Variants of a minibinder against HypA

The target was the archaeal hydrogenase maturation factor HypA.

Target sequence: MHEYSVAKRLFDLALKAALQYGAERVLEVRVVIGELSLVRHEQLAFWFKELSRGTVLEGAELAIEAEPGEIACPACGYRGPISLADDPAYHLALPTLRCPECGARARVVRGRDCVLKSIRIEKSEKNRGARAGPPKAGPSASGPL

Starting binder sequence: NPNGYLGAGGLLHPKTHIRMARIMLREFRRDPKMNLDEAKDIIKDAREVLKETEKPEDKRKLKKALKELEKAVRKYEKENQ

Here is the predicted structure of the unmutated complex.
Amino acid sequence: MHEYSVAKRLFDLALKAALQYGAERVLEVRVVIGELSLVRHEQLAFWFKELSRGTVLEGAELAIEAEPGEIACPACGYRGPISLADDPAYHLALPTLRCPECGARARVVRGRDCVLKSIRIEKSEKNRGARAGPPKAGPSASGPL
Amino acid sequence: NPNGYLGAGGLLHPKTHIRMARIMLREFRRDPKMNLDEAKDIIKDAREVLKETEKPEDKRKLKKALKELEKAVRKYEKENQ
């Protein structure tokens, strides 16, 4: 439940990418938010917007893509999805994930991370004349949360 | 500025951090339990920006906003030990 910390990390990476590519303005920031991160999208967007004020990121659209959770069970070999929506303890903070087949502690293989996927930028008239082609996807900043 | 790339704006922008601290104080007073961890993160970030803030007006405003948030957090933690 560290939406500010996630927003700050994503903001810093987006700003670094924008400066690296010479952006005059950022039009869109695209992020992937894992379901198992337990990050609330509305709260993430709130902090991202507030961090962005007074920077080249101000006014950019924050496009959030959800990534489903997937686990692997080392005990029984299950590999597949896991749903937190039907668990009555889901809203009370779950300390561990358990395999739906055997109940052993499972390993998360997908859906834990929050990552910067891309930015879309606008360049100055001077820079636009010096380069041909659209802005490229910004660097990925994958990392555990 | 150790990162150069971010020195002009994002990490060292005292006005941003004054705003973050003031928003968090309001939210913390409404729901201290929900906001405790985020309030501590904002305090940590604001302390780092304060060290690098040179303008006297910005330094004074950031210091004041930071102290008010720190006071609210300390009061809550004392009352809930």
């Amino acid at each position: 439940m560290h939406e500010y910390s996630v927003a700050k990390r994503l903001f810093d990476l987006a700003l670094k990418a924008a400066l690296q590519y010479g952006a005059e303005r950022v039009l869109e920031v695209r992020v992937v938010i894992g379901e198992l991160s337990l990050v609330r999208h509305e709260q993430l967007a709130f902090w991202f917007k507030e961090l962005s004020r007074g920077t080249v990121l101000e006014g950019a659209e924050l496009a959030i893509e959800a990534e489903p959770g997937e686990i692997a069970c080392p005990a029984c070999g299950y590999r597949g999805p896991i749903s937190l929506a039907d668990d009555p303890a889901y809203h009370l903070a779950l300390p561990t994930l358990r395999c739906p087949e055997c109940g052993a502690r499972a390993r998360v293989v997908r859906g834990r991370d929050c990552v910067l996927k891309s930015i879309r930028i606008e360049k100055s008239e001077k820079n636009r004349g010096a380069r041909a082609g659209p802005p490229k996807a910004g660097p990925s900043a994958s990392g555990p949360l | 500025n150790p990162n150069g790339y971010l020195g002009a704006g994002g990490l060292l922008h005292p006005k941003t951090h004054i705003r973050m601290a003031r928003i968090m104080l309001r939210e913390f007073r409404r729901d201290p339990k929900m906001n405790l961890d985020e309030a501590k993160d904002i305090i940590k970030d604001a302390r780092e920006v304060l060290k690098e803030t040179e303008k006297p007006e910005d330094k004074r405003k950031l210091k004041k906003a930071l102290k008010e948030l720190e006071k609210a957090v300390r009061k809550y933690e004392k009352e809930n030990q």

All structures here were modeled, and every effect on binding is a prediction rather than a measurement.

The first variant, D41L in the binder's second helix, reduced predicted binding relative to the starting design, which served as the reference. D41 had rested against target Y4 and hydrogen-bonded to target S5. The variant could not be placed reliably, but a leucine side chain cannot make that bond, which may explain the loss.

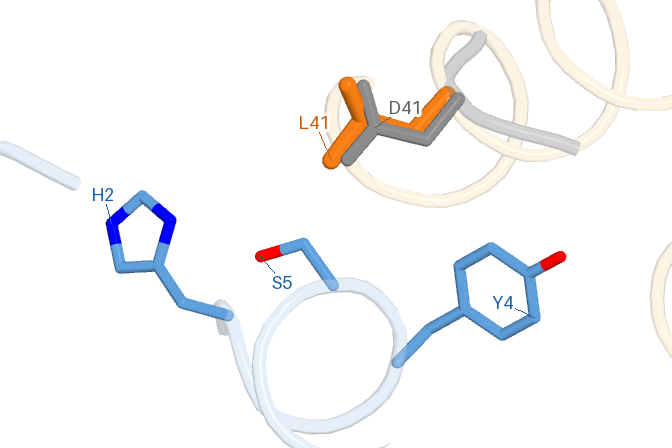
D41L beside target H2, Y4 and S5, with the old side chain gray, the new one orange and target residues blue. Only one of the repeated predictions is pictured each time, with dashes for its possible hydrogen bonds; the text goes by what most predictions agree on, which may be fewer bonds.

With Y5M, L6E, D37E and E38R together, predicted affinity fell sharply. In the binder's opening loop, Y5 had grazed target L19, and L6 had lain against target L15 and K16. In the second helix, D37 had contacted target H2, while E38 hydrogen-bonded to the backbone of target E3 and Y4. No dependable binding mode emerged, and no single change could be blamed.

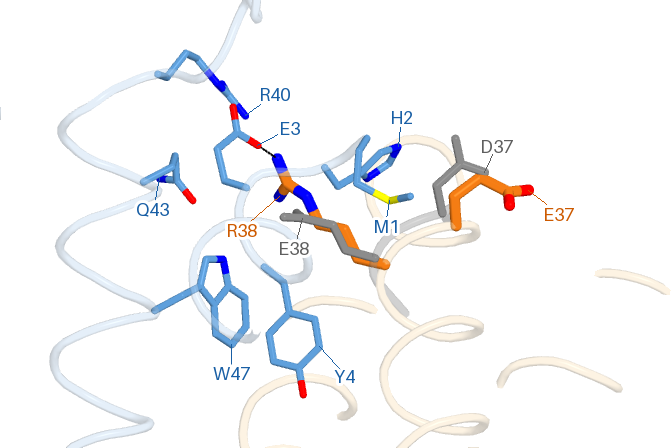
E38R and D37E near target H2, E3, Y4 and W47.

M20F, in the first helix, gave a poorer predicted binder. Methionine had fitted against target W47 and E50. The variant's placement was uncertain, but a rigid aromatic ring may have been too bulky for that space.

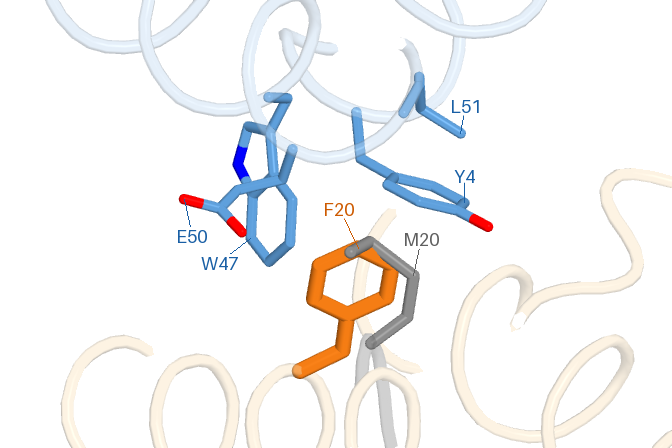
M20F among target Y4, W47, E50 and L51.

M34A, in the second helix, left predicted binding essentially unchanged and was not kept. The contact with target M1 disappeared, while binder R19 gained a hydrogen bond to the backbone of target R53. The methionine side chain seemed dispensable.

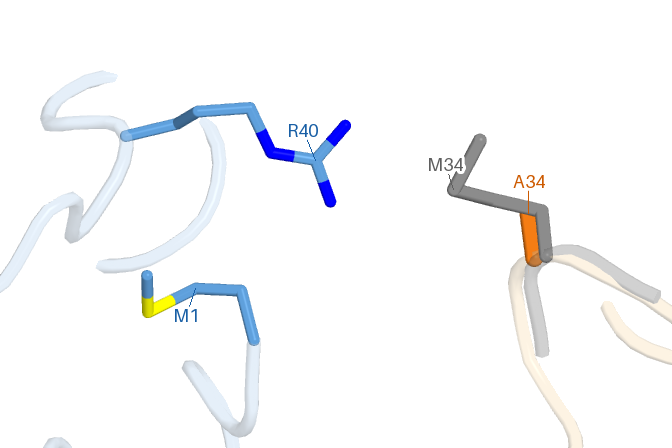
M34A with target M1 and R40.

G10Y, in the opening loop, was computed to be unfavorable. Glycine had only brushed target L15, and the variant had no well-defined position on HypA. Tyrosine might have crowded the site or restricted the loop, though the contacts did not establish a cause.

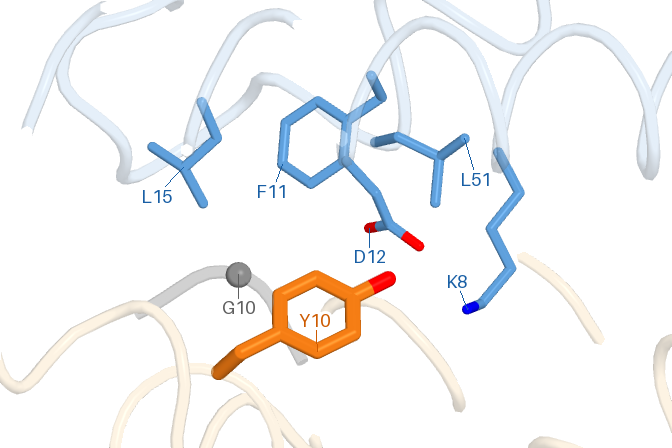
G10Y near target K8, F11, D12 and L15.

After E38L, computed binding went down steeply, and the model gave no trustworthy arrangement of the complex. Glutamate had leaned on target Y4 and hydrogen-bonded to the backbone of target E3 and Y4. Leucine offers only a nonpolar surface, so it probably left those backbone groups without a partner.

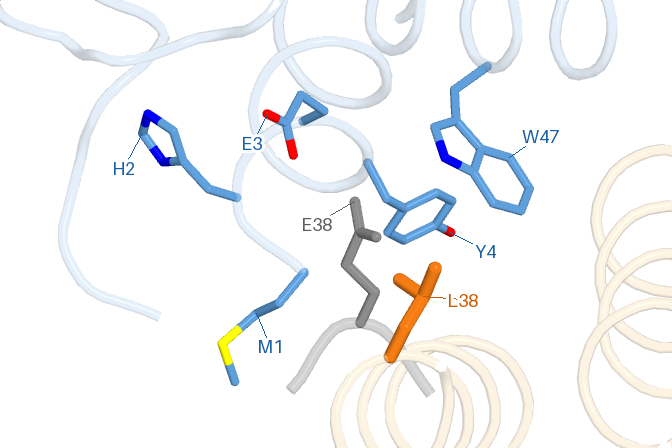
E38L beside target H2, E3, Y4 and W47.

M20R greatly reduced predicted binding. It put a long, charged side chain where methionine had met target W47 and E50. Arginine can pair with glutamate, but no reliable complex supported that here; its size and the cost of burying its charge were plausible obstacles.

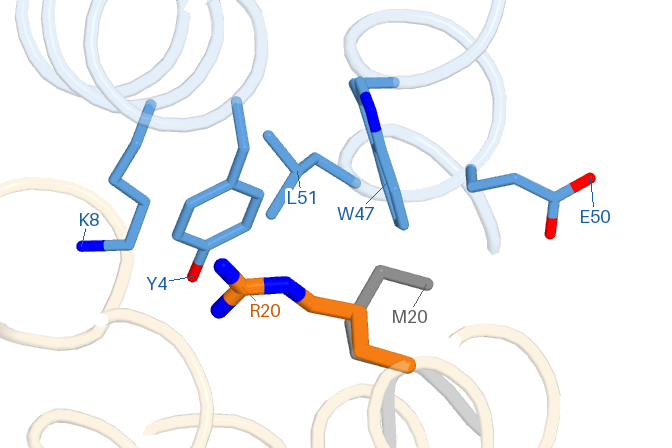
M20R laid onto the reference pose, with target Y4, K8, W47 and E50.

With Y5W, predicted affinity fell. This loop tyrosine had made only glancing contact with target L19, and the variant could not be positioned with confidence. So slight a contact did not explain the result.

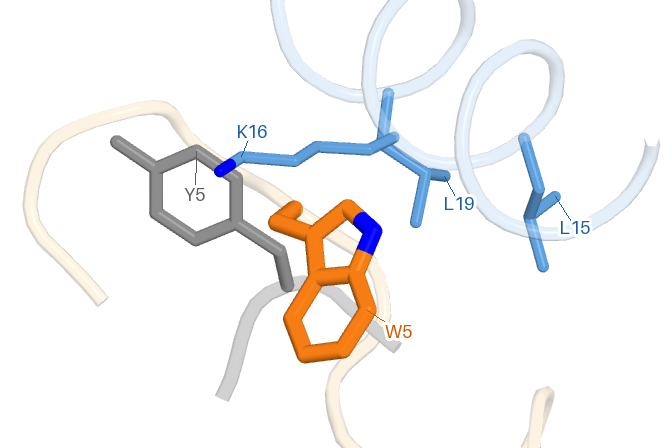
Y5W laid onto the reference pose, near target L15, K16 and L19.

E27M, in the first helix, greatly improved predicted binding and became the reference. Glutamate had made no consistent target contact, whereas methionine settled against target F46 and W47. A flexible, nonpolar side chain likely covered these aromatic rings better than a carboxylate could. The binder also shifted: its D37 gained a hydrogen bond to the backbone of target M1, and its E38 gained one to target W47 while losing one to the backbone of target E3.

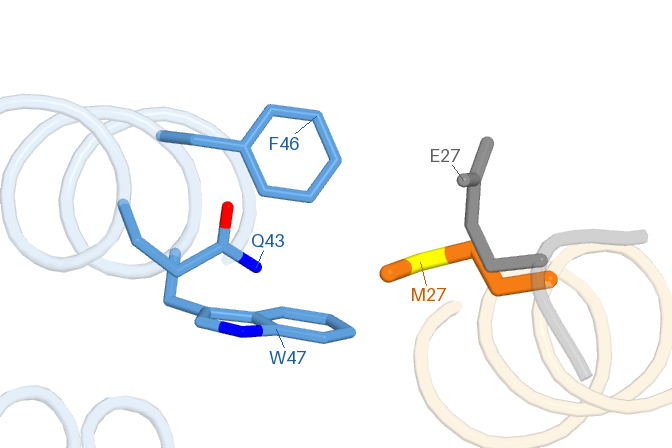
E27M beside target Q43, F46 and W47.

With E38N, computed binding went up, and the change was carried forward. Glutamate had hydrogen-bonded to target W47 and the Y4 backbone, but sat near the negative charge of target E3. Asparagine bonded to the backbone of target E3 and Y4 and to the E3 side chain, while still touching Y4. The neutral amide, both a donor and an acceptor, probably relieved repulsion while satisfying the backbone.

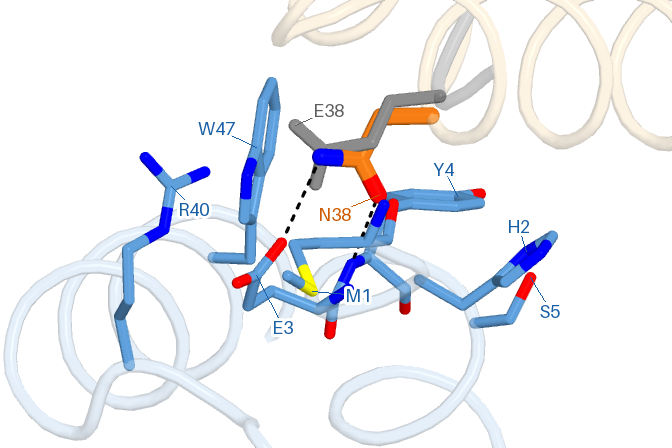
E38N among target H2, E3, Y4 and W47.

Combining G10I, R19E, N38L and D41T produced a far poorer predicted binder with no clear binding mode. Binder R19 had formed a salt bridge with target E50, which glutamate would be expected to repel. Leucine could not keep N38's hydrogen bonds, and threonine may have disturbed those from D41 to target H2 and S5. Binder G10 had merely skimmed target L15. The separate effects remained unresolved.

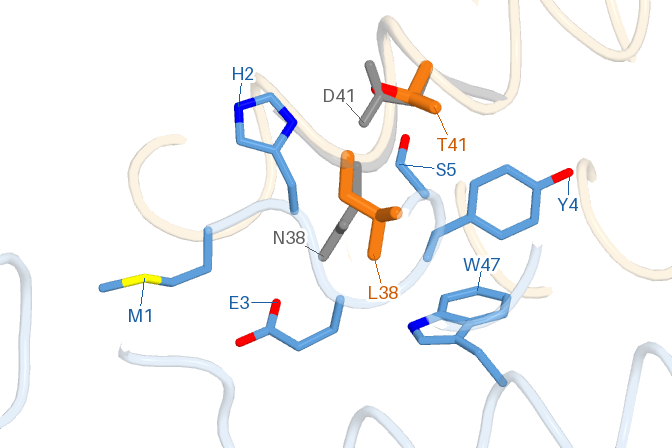
N38L and D41T laid onto the reference pose, with target H2, E3, Y4 and S5.

The set H17T, R19E, M34Y and D41M was computed to be strongly unfavorable, and its placement was unreliable. Binder H17 had lightly touched target Y4 and K8, and M34 had rested on target L92. Reversing the charge at position 19 and losing the polar contacts at 41 were plausible causes, though neither was isolated here.

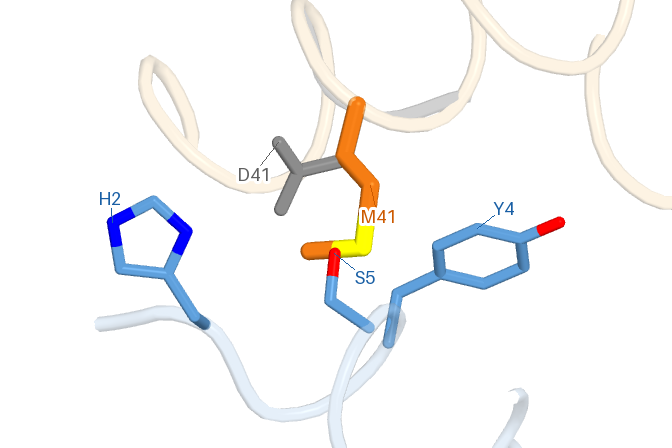
D41M laid onto the reference pose, beside target H2, Y4 and S5.

After D37L, predicted affinity held about level, so the reference stayed. Leucine kept the contacts with target M1 and H2 but gave up the hydrogen bond to the M1 backbone. Either that bond contributed little or nonpolar contact made up for it.

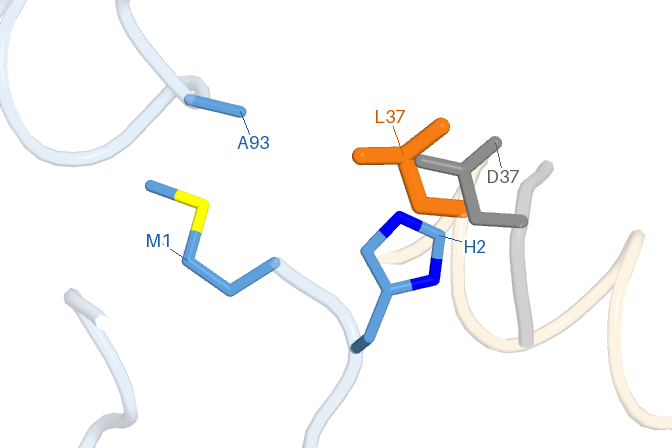
D37L near target M1, H2 and A93.

G4N, H17M, M20V and E52Y together improved predicted binding, and all entered the reference. Binder M20 had contacted target Y4, W47, E50 and L51; valine retained only Y4. Binder M17 grazed target Y4 but no longer K8, and positions 4 and 52 had no lasting target contact before or after. The binder shifted, its G10 backbone gaining a hydrogen bond to target K8 and its L12 meeting target L51, while D41 stopped packing against target S5. A smaller residue at 20 may have allowed this repositioning, but the gain could only be assigned to the group.

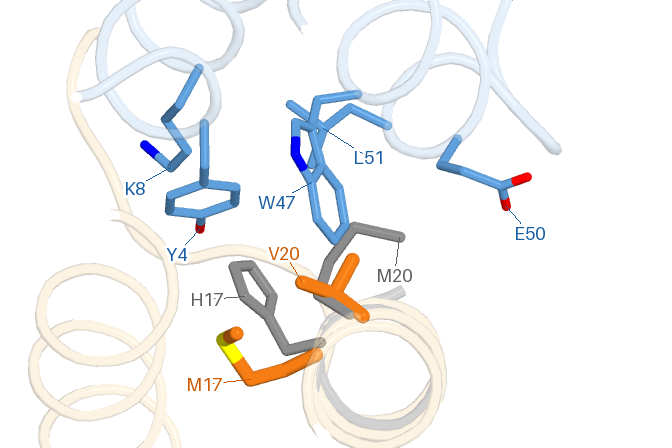
M20V and H17M with target Y4, K8, W47, E50 and L51.

With N38L alone, predicted affinity fell. Leucine lay against target H2 and Y4 without asparagine's hydrogen bonds. As the binder moved, its N4 reached target T55 and V56 and its L12 met target F11, but it lost the contacts from G10 to target K8, M24 to target W47 and M27 to target F46. As with E38L, packing seemed a poor substitute for hydrogen bonding here.

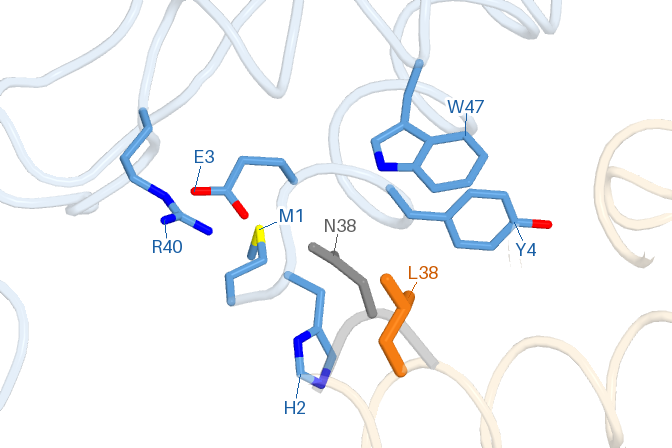
N38L beside target H2, E3, Y4 and W47.

Y5P, L6S, A21V and K55D left computed binding about the same and were not kept. Binder Y5 had by now rested against target F11 and L15, whereas proline only brushed target L15 and L19. The other changed positions had no persistent target contact in either design. New contacts from binder P2 to target G54, and from binder N3 to target T55 and the V56 backbone, may have compensated.

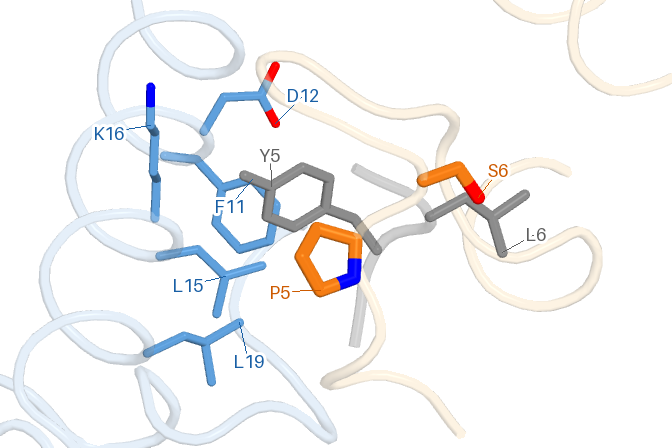
Y5P and L6S near target F11, L15, K16 and L19.

The best design carried G4N, H17M, M20V, E27M, E38N and E52Y. It was a far better predicted binder than the start, with a confidently modeled interface.

Final binder sequence: NPNNYLGAGGLLHPKTMIRVARIMLRMFRRDPKMNLDNAKDIIKDAREVLKYTEKPEDKRKLKKALKELEKAVRKYEKENQ

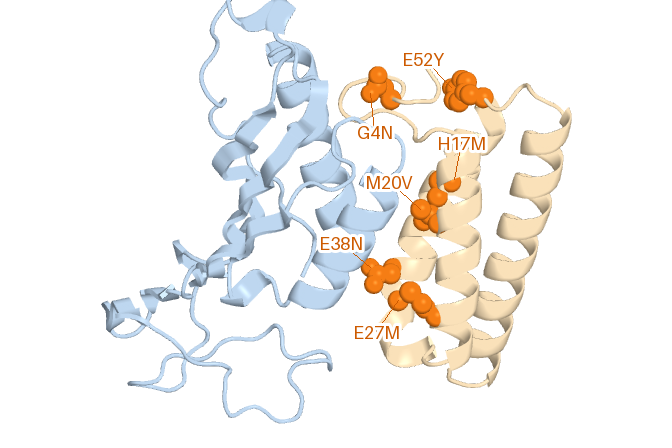
The whole final complex, with the target pale blue, the binder pale orange and side chains that differ from the start as orange spheres.

The predictions favored nonpolar cover for target F46 and W47, supplied by binder I23, M24 and M27, with methionine at 27 giving the largest gain. Around target Y4, they favored a mix of packing from binder V20 and I42 and hydrogen bonding from the second helix: a neutral amide at 38 for target E3 and the adjoining backbone, and aspartate at 41 for target H2 and S5. Binder D45 bonded to target Y4 and R19 paired with target E50, though neither was tested alone.

Binder positions 34 and 37 tolerated alanine and leucine, respectively. The predictions argued against leucine at 38 or 41, phenylalanine or arginine at 20, and added aromatic bulk at loop positions 5 and 10. They also preferred uncharged side chains to glutamate at 27 and 38, where the binder faced aromatic rings and an acidic neighbor.